The surface covered by this antibody Fv brought together a pair of strands and the turn between them, a short helix with its neighbouring loops, and the strand at the very end of the target chain. The target was a protein from the Fusarium sambucinum species complex, listed under the name "Chromosome 3, complete genome".

Target sequence: MPTTSGTVSSFDGGNKITATFVVDGVQCTFNGSFDPPVGDFNSYDAKLDYSDIKQLTTQREFRGKVSSQNLIIDTNNGAKITSHSDKPISPVSQFSGRGSWEHS

Starting Fv: VH: EVQLVESGGGLVQPGGSLRLSCAASGFTISSYTMVWVRQAPGKGLEWVAFIAGSGPRTYYADTMKGRFTISRDNSKNTLYLQMNSLRAEDTAVYYCTRLDDKTLILDVWGQGTLVTVSS VL: DIQMTQSPSSLSASVGDRVTITCSASSSIKNVYWYQQKPGKSPKPWIYRTSNLASGVPSRFSGSGSGTDFTLTISSLQPEDFATYYCQHRSLLSRTFGQGTKVEIK

Modelled complex:
């Protein structure tokens, strides 16, 4: 199962996510919204696990959970983002959301 | 000093085959996405194929699909393009190039090797 | 696939002129990459991620744009800027170039 490293940021009061990875020489950015908000943070050691590059396209729903400084996001089509934030993400919660992949 | 040198071009009849080589020095090709780009005489740049990192993932432009195979030999630090079922429209200078992992631009280019497909 | 269309196909301008080259995508994209190619030579990296100059590129060059429309601008054209300029978009499955813009010095 291919994996790549990148970054994850939460901003706008923890409402928004941007996650960035380089896959096969292409920058892939996932932009979306948390529901509920999770708090602002940055992570510089995020990992993206995927089985097919087509998982990294278009609009995807996601679910996940936060535990202290650990974030786990699963998209509805099987991609997984795990990250360790620069500060505690409070409160400990489960969440969902929707986002879109962009390539550059 | 980082360098790419293509070889293996030449004159070939339609339907024939040719294998291009690209010798790399000053860096390890398995650490980079490597790309073949071609340019027909008097025309623009056209991507042909690319190969990711050290892995088996390869990608081809639609017009080359099924006829061309990109590969590399890490022990020789060399990139290859196997071209089969060649057509007159495949006549071009073929460039080997490297994708920089920071800027994501094609930063190192060889001088190119000419492939002429003619009866 | 996203098509990249450059405009104009060629232009001729005087030393010192401001020159603008456009690159239009068939649908919205995040970034473009620019390359310079002189006759008989291999392409050179020029501008990455829309607006960042590659190493050794003179400051008279700039890049901008968003959505479907991107530009490369030369603020004061110099004789050594005679070349063809290519824009490029790429995705996970393709690496599409524009058709090129040839810049000639009067």
């Amino acid at each position: 199962m291919p994996t790549t490293s990148g970054t994850v940021s939460s901003f706008d009061g923890g409402n928004k996510i941007t996650a960035t990875f380089v896959v096969d020489g292409v920058q892939c950015t996932f932009n979306g919204s948390f529901d509920p908000p999770v708090g602002d943070f940055n992570s510089y050691d995020a990992k993206l696990d995927y089985s097919d590059i087509k998982q990294l396209t278009t609009q995807r729903e996601f679910r996940g959970k936060v535990s202290s400084q650990n974030l786990i996001i699963d998209t509805n089509n099987g991609a997984k983002i795990t990250s360790h934030s620069d500060k505690p993400i409070s409160p400990v919660s489960q969440f969902s959301g929707r986002g879109s992949w962009e390539h550059s | 000093e980082v360098q790419l040198v293509e070889s293996g071009g030449g004159l070939v009849q339609p339907g024939g085959s040719l294998r291009l080589s690209c010798a790399a020095s000053g860096f390890t090709i398995s650490s980079y996405t490597m790309v073949w780009v071609r340019q027909a005489p008097g025309k623009g740049l056209e991507w042909v194929a690319f190969i990711a990192g050290s892995g088996p993932r390869t990608y081809y432009a639609d017009t080359m699909k099924g006829r061309f195979t990109i590969s590399r030999d890490n022990s020789k630090n060399t990139l290859y393009l196997q071209m089969n079922s060649l057509r007159a429209e495949d006549t071009a200078v073929y460039y080997c190039t490297r994708l920089d992992d920071k800027t994501l631009i094609l930063d190192v280019w060889g001088q190119g090797t000419l492939v002429t497909v003619s009866s | 696939d996203i098509q990249m269309t450059q405009s104009p196909s060629s232009l001729s301008a005087s030393v010192g002129d401001r020159v603008t080259i456009t690159c239009s995508a068939s649908s919205s994209i995040k970034n473009v990459y620019w390359y310079q190619q002189k006759p008989g030579k291999s392409p050179k990296p020029w501008i990455y991620r829309t607006s960042n100059l590659a190493s050794g590129v003179p400051s008279r060059f700039s890049g901008s744009g968003s959505g479907t429309d991107f530009t490369l601008t030369i603020s004061s054209l110099q004789p050594e800027d005679f070349a063809t300029y290519y824009c490029q978009h790429r995705s996970l499955l393709s690496r599409t170039f524009g058709q090129g813009t040839k810049v000639e010095i009067k």

All structures and binding outcomes here were computed, not measured. Binder residues are marked heavy or light, and numbering runs sequentially along each chain instead of following an antibody scheme.

The first design made the mutation light S91→D in CDR-L3, where the serine rested against target H103. The result was a predicted loss relative to the starting Fv. The variant could not be placed reliably on the target, so its contacts were unknown, but a negative charge may have been costly to bury there.

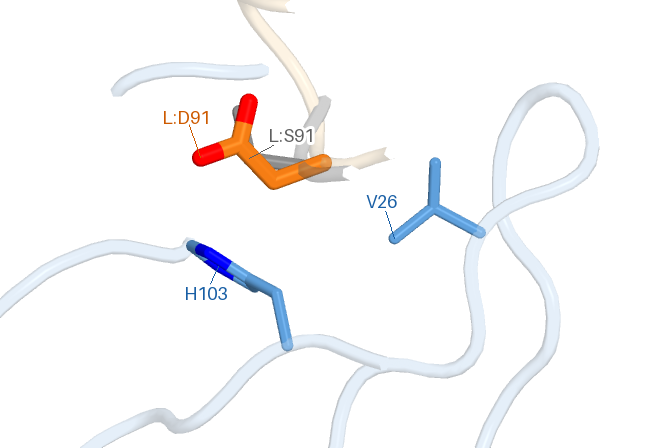
Light S91→D beside target V26 and H103, with the old side chain in gray, the new one in orange and the target's residues in blue. Here and below, any dashes link polar atoms that lie close in one sampled model; only those that persist from model to model count as bonds in the text.

Next came heavy L104→H + light R90→H. The CDR-H3 leucine grazed target G25 and Q27, and the CDR-L3 arginine grazed target G25, H103 and S104. This was a poorer predicted binder than the start, with no dependable binding position. Such faint original contacts explained little, and neither histidine could be blamed alone.

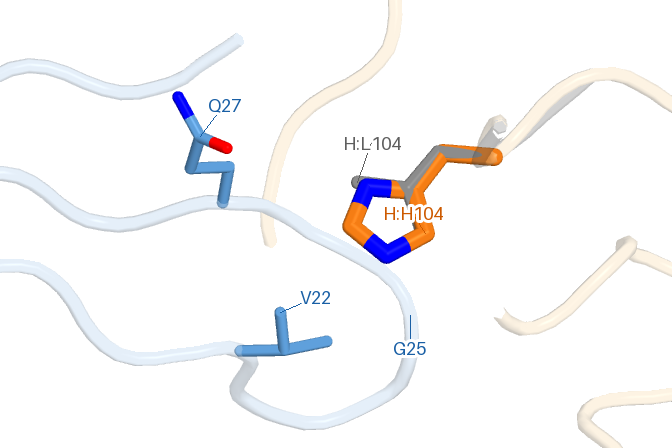
Heavy L104→H, laid onto the earlier design's pose, with target V22, G25 and Q27.

Heavy L99→Q + light L92→V changed two leucines. The first, in CDR-H3, lay against target G25. The second, in CDR-L3, nestled among target V23, V26, C28, I53, L56 and H103. A predicted loss followed, and the modelled complex was uncertain. Valine may have been too short for that largely hydrophobic pocket, although the polar glutamine could also have been responsible.

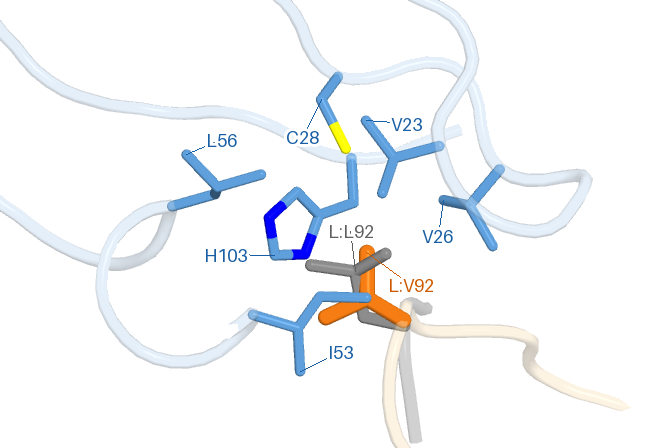
Light L92→V among target V23, V26, C28, I53, L56 and H103.

Heavy L99→A + light S91→N replaced the leucine touching target G25 and the serine touching target H103. It too was a poorer predicted binder than the start, and its placement was unclear. Alanine would offer less nonpolar surface and asparagine would need more room than serine, and either might have mattered.

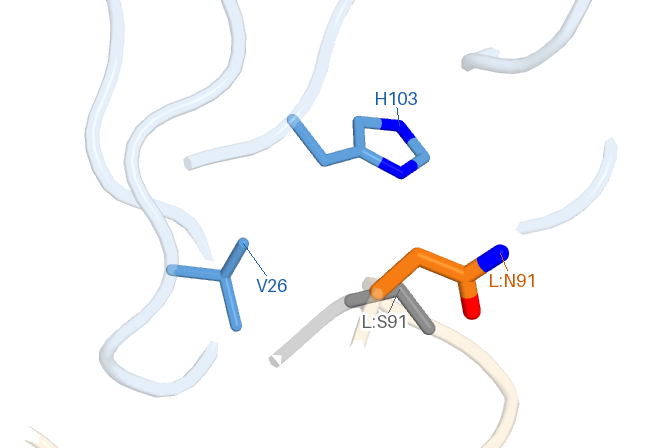
Light S91→N with target V26 and H103.

In heavy A52→H + light R90→N, the CDR-H2 alanine had sat against target D24, while the arginine had skimmed target G25, H103 and S104. The pair gave a predicted loss, leaving the starting Fv as the best design so far. No trustworthy arrangement emerged. Crowding by the histidine and a change in CDR-L3 shape were both possible causes.

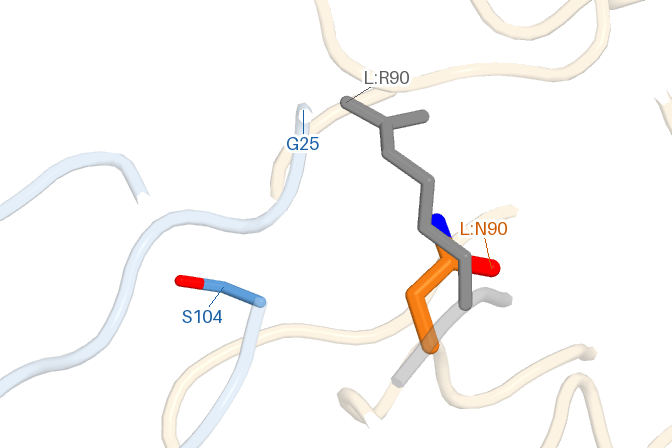
Light R90→N near target G25 and S104.

Heavy F50→V altered a CDR-H2 phenylalanine that only brushed target D24. This design was a better predicted binder, and the mutation was carried forward. The valine made no lasting contact with the target, so direct contacts did not explain the gain. Removing the ring perhaps let neighbouring side chains settle more comfortably.

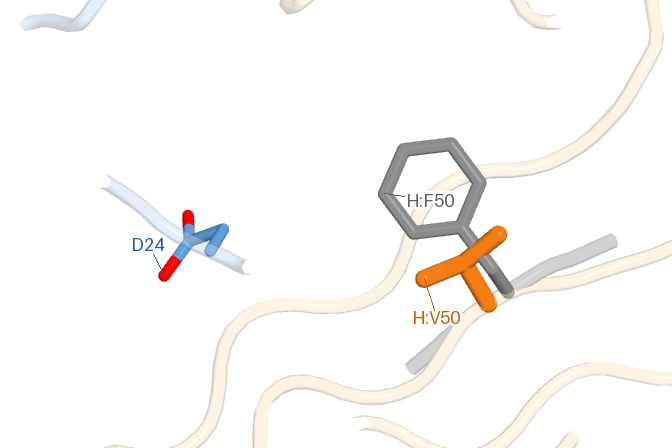
Heavy F50→V with target D24.

On that background, heavy R57→Y replaced a CDR-H2 arginine that lay against target P2 and D24, formed a salt bridge with that aspartate and hydrogen-bonded to target Y50. The predicted loss was large, and the Fv had no well-defined position. Tyrosine can donate a hydrogen bond but carries no positive charge, which suggested that the salt bridge mattered.

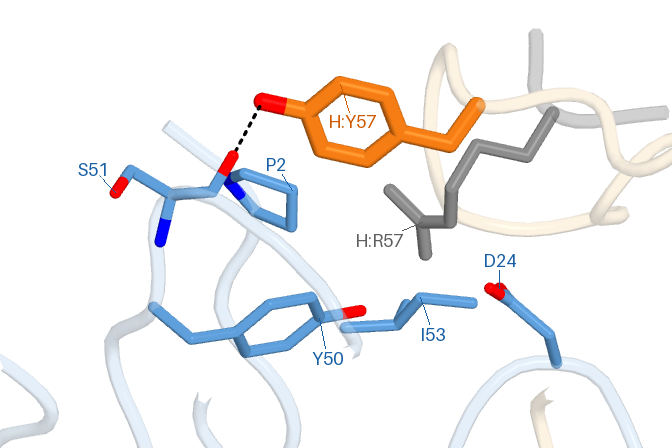
Heavy R57→Y with target P2, D24, Y50, S51 and I53.

Light N31→Y changed a CDR-L1 asparagine resting on S104, the target's last residue. Predicted binding was essentially unchanged, and the mutation was not kept. The tyrosine still touched target S104, while light K30 lost its salt bridge to target E102. Any benefit from the larger ring may have been offset next door.

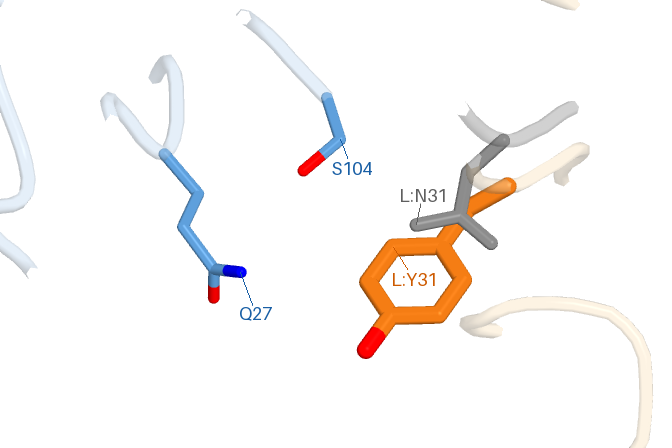
Light N31→Y near target Q27 and S104.

Heavy R57→Q returned to the arginine that paired with target D24 and reached target P2 and Y50. It was a much poorer predicted binder than the best design so far, and its contacts could not be read with confidence. Glutamine is polar and flexible but shorter and neutral, so polarity alone seemed unable to replace arginine's charge and reach.

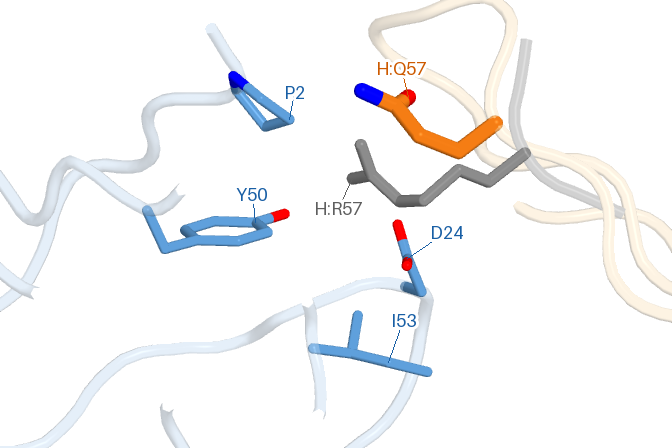
Heavy R57→Q with target P2, D24, Y50 and I53.

The next design was heavy T33→Y + light S91→T. The CDR-H1 threonine scarcely reached target D24 and G25, and the serine leaned on target H103. Together the mutations brought a large predicted gain, and both joined heavy V50 in the best design so far.

Heavy Y33 spread across target V22, D24 and G25 and hydrogen-bonded to the aspartate's backbone, while light T91 kept the contact with target H103. Elsewhere, light R90 settled against target V26, and light R95 regained a hydrogen bond to the target D24 backbone that it had made in the starting Fv. Heavy A52 and heavy R57 stopped packing against target D24, and heavy Y59 lost its hydrogen bond to it. Glycine leaves a turn's backbone exposed, a good surface for a flat ring, so the tyrosine was a plausible source of the gain. Neither mutation was tested alone, however.

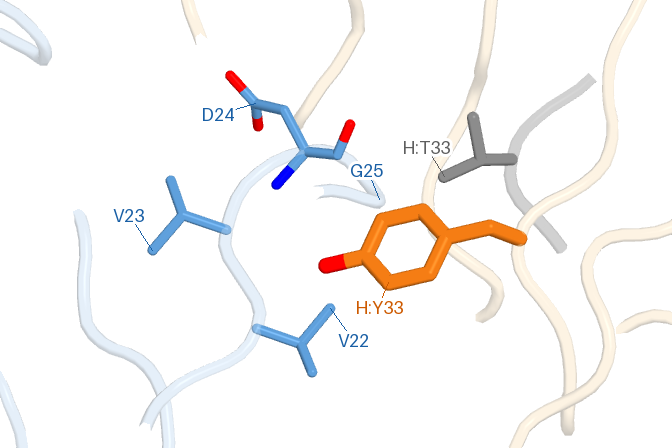
Heavy T33→Y with target V22, V23, D24 and G25.

Light R90→G removed the side chain that now met target V26. A large predicted loss resulted, with no reliable model of the complex. Besides giving up that contact, glycine may have loosened CDR-L3, which carried several other interface residues. Both earlier designs that replaced this arginine had also lost ground, though each included a second mutation.

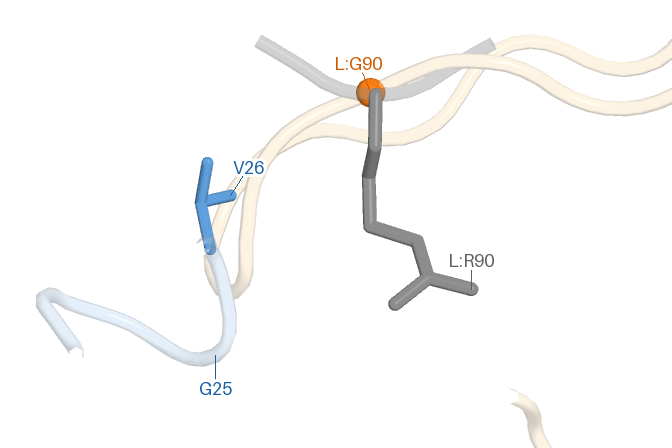
Light R90→G, laid onto the earlier design's pose, with target G25 and V26.

Further along CDR-L3, light L93→F changed a leucine in contact with target I53. This was a predicted gain, and it was added to the best design so far. The phenylalanine kept target I53 and also reached target K54 and T57. Its broader ring probably covered more of the helix and adjoining loop, where even lysine and threonine offer nonpolar carbon to lie against.

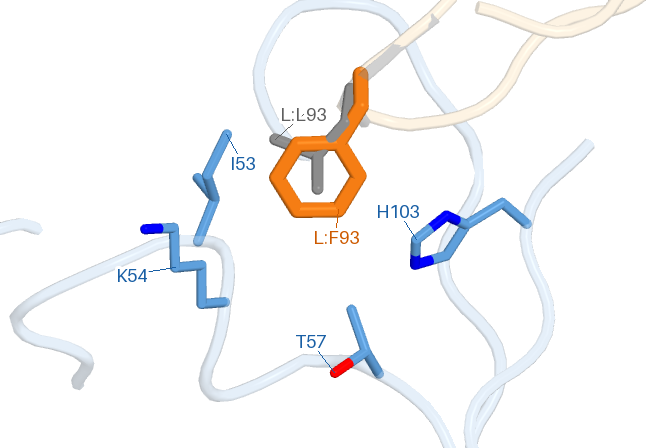
Light L93→F with target I53, K54, T57 and H103.

Light R49→L altered a CDR-L2 arginine in marginal contact with target Q27 and S104. The prediction stayed about level, so the arginine was retained. Leucine just grazed target S104, and light N31 gained a hydrogen bond to that serine. An extra hydrogen bond at an exposed edge may be worth little, since water competes for the same partners.

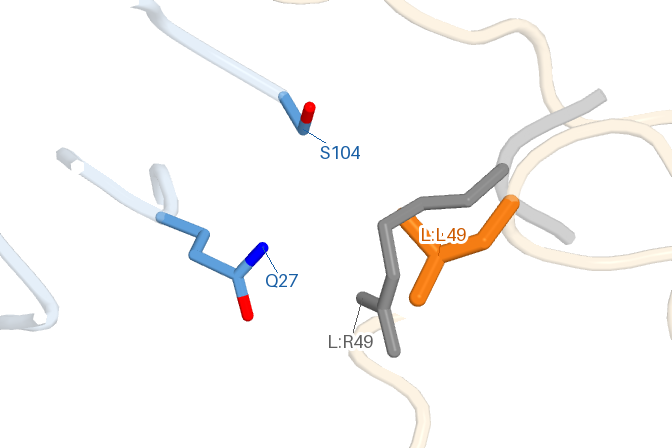
Light R49→L near target Q27 and S104.

Light Y33→K replaced the CDR-L1 tyrosine that lay against target S104. The variant was a poorer predicted binder. Lysine hardly reached the serine, and light N31 lost its packing there too. The ring had probably supplied a firm surface for the end of the target chain that a flexible lysine could not.

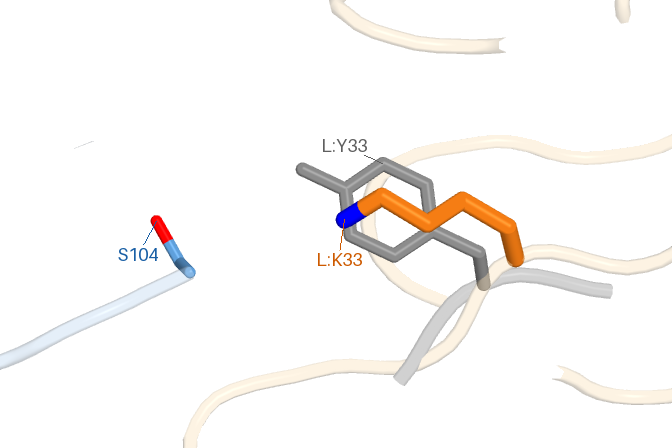
Light Y33→K with target S104.

Heavy R57→V revisited the arginine, whose contact by this stage was its salt bridge to target D24. The outcome was a predicted loss. Valine only brushed the aspartate, and although light R95 now pressed against that residue, the added packing apparently did not make up for the missing charge pair.

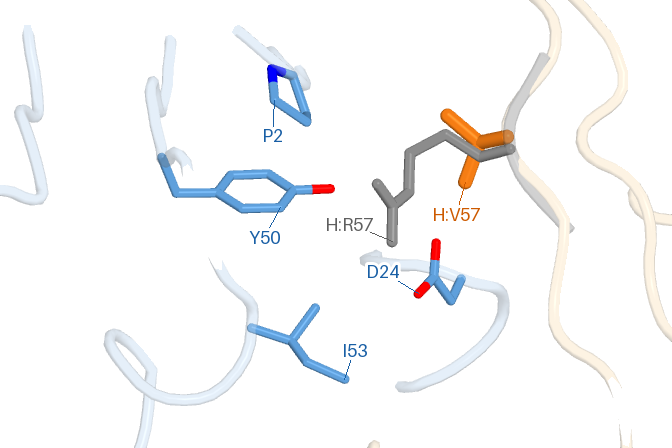
Heavy R57→V with target P2, D24, Y50 and I53.

Heavy R57→N + heavy L104→I changed the same salt-bridging arginine along with the CDR-H3 leucine, which now rested on target V22 and Q27. This design was a poorer predicted binder than the best so far. Asparagine made only glancing contact with target P2, T3, D24 and Y50, and isoleucine barely reached the leucine's former partners, though heavy Y59 gained packing on target D24. The lost charge, the looser fit or both could have been responsible.

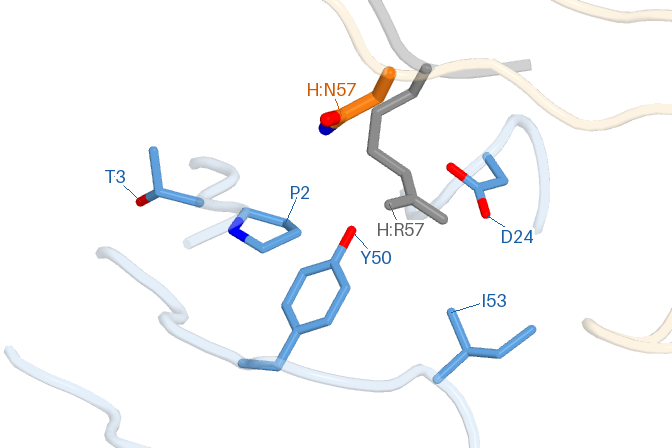
Heavy R57→N with target P2, T3, D24, Y50 and I53.

Light R49→Q put a neutral, polar residue in place of the arginine skimming target Q27 and S104. There was no clear predicted gain or loss, and the mutation was left behind. Glutamine kept a faint contact with target Q27. Taken with the leucine result, this suggested that the position contributed little.

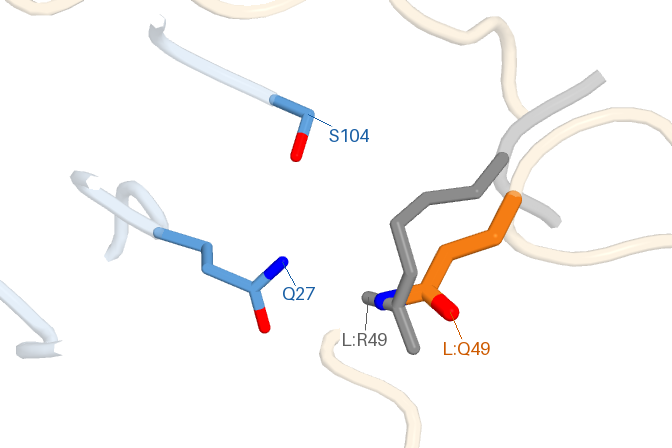
Light R49→Q near target Q27 and S104.

Light K30→N + light R95→S replaced two basic residues. The CDR-L1 lysine lay against target E102 and formed a salt bridge with it, and the CDR-L3 arginine hydrogen-bonded to the backbone of target D24. The pair produced a large predicted loss, and the binding position became uncertain. Both shorter side chains probably fell out of reach of their partners. The lysine's salt bridge had disappeared earlier at no clear net cost, hinting that the arginine mattered more, but this design could not separate them.

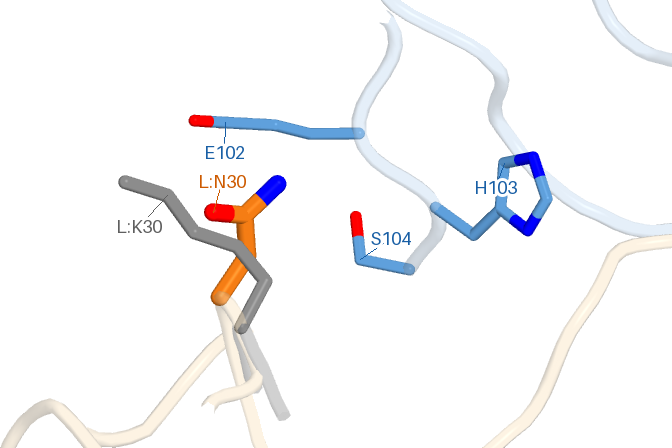
Light K30→N, laid onto the earlier design's pose, with target E102, H103 and S104.

The best design overall carried heavy T33→Y + heavy F50→V + light S91→T + light L93→F. It was a much better predicted binder than the start, and its interface was modelled with confidence.

Final Fv: VH: EVQLVESGGGLVQPGGSLRLSCAASGFTISSYYMVWVRQAPGKGLEWVAVIAGSGPRTYYADTMKGRFTISRDNSKNTLYLQMNSLRAEDTAVYYCTRLDDKTLILDVWGQGTLVTVSS VL: DIQMTQSPSSLSASVGDRVTITCSASSSIKNVYWYQQKPGKSPKPWIYRTSNLASGVPSRFSGSGSGTDFTLTISSLQPEDFATYYCQHRTLFSRTFGQGTKVEIK

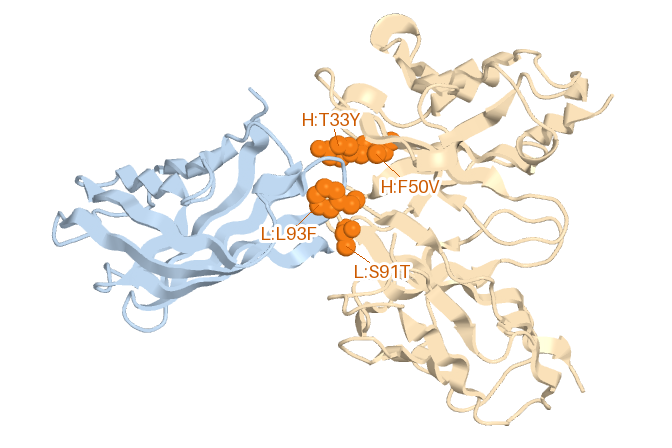
The whole final complex, with the target in pale blue, the binder in pale orange and the side chains that differ from the start as orange spheres.

The predictions favored a binder that surrounded the target's D24 and G25 turn. That meant arginine at heavy 57 to pair with the aspartate, tyrosine at heavy 33 to cover the turn and bond to its backbone, and arginine at light 95 to reach the same backbone. Leucines at heavy 99 and 104 covered target G25, V22 and Q27. Of these positions, only heavy 57 was changed on its own. Nearby, valine was preferred to phenylalanine at heavy 50.

On the hydrophobic patch between the strands and helix, the favored design kept leucine in the pocket at light 92 and placed phenylalanine at light 93 over target I53, K54 and T57. Along the target's terminal strand, it used lysine at light 30 for E102, a small hydroxyl-bearing side chain at light 91 for H103 and tyrosine at light 33 for S104. Light 31 and light 49 tolerated the substitutions tried without improving.

The predictions argued against a neutral residue at heavy 57, glycine at light 90, aspartate at light 91 and lysine at light 33. On the less direct evidence of paired mutations, they also discouraged replacing the interface leucines or giving up light K30 and light R95 together.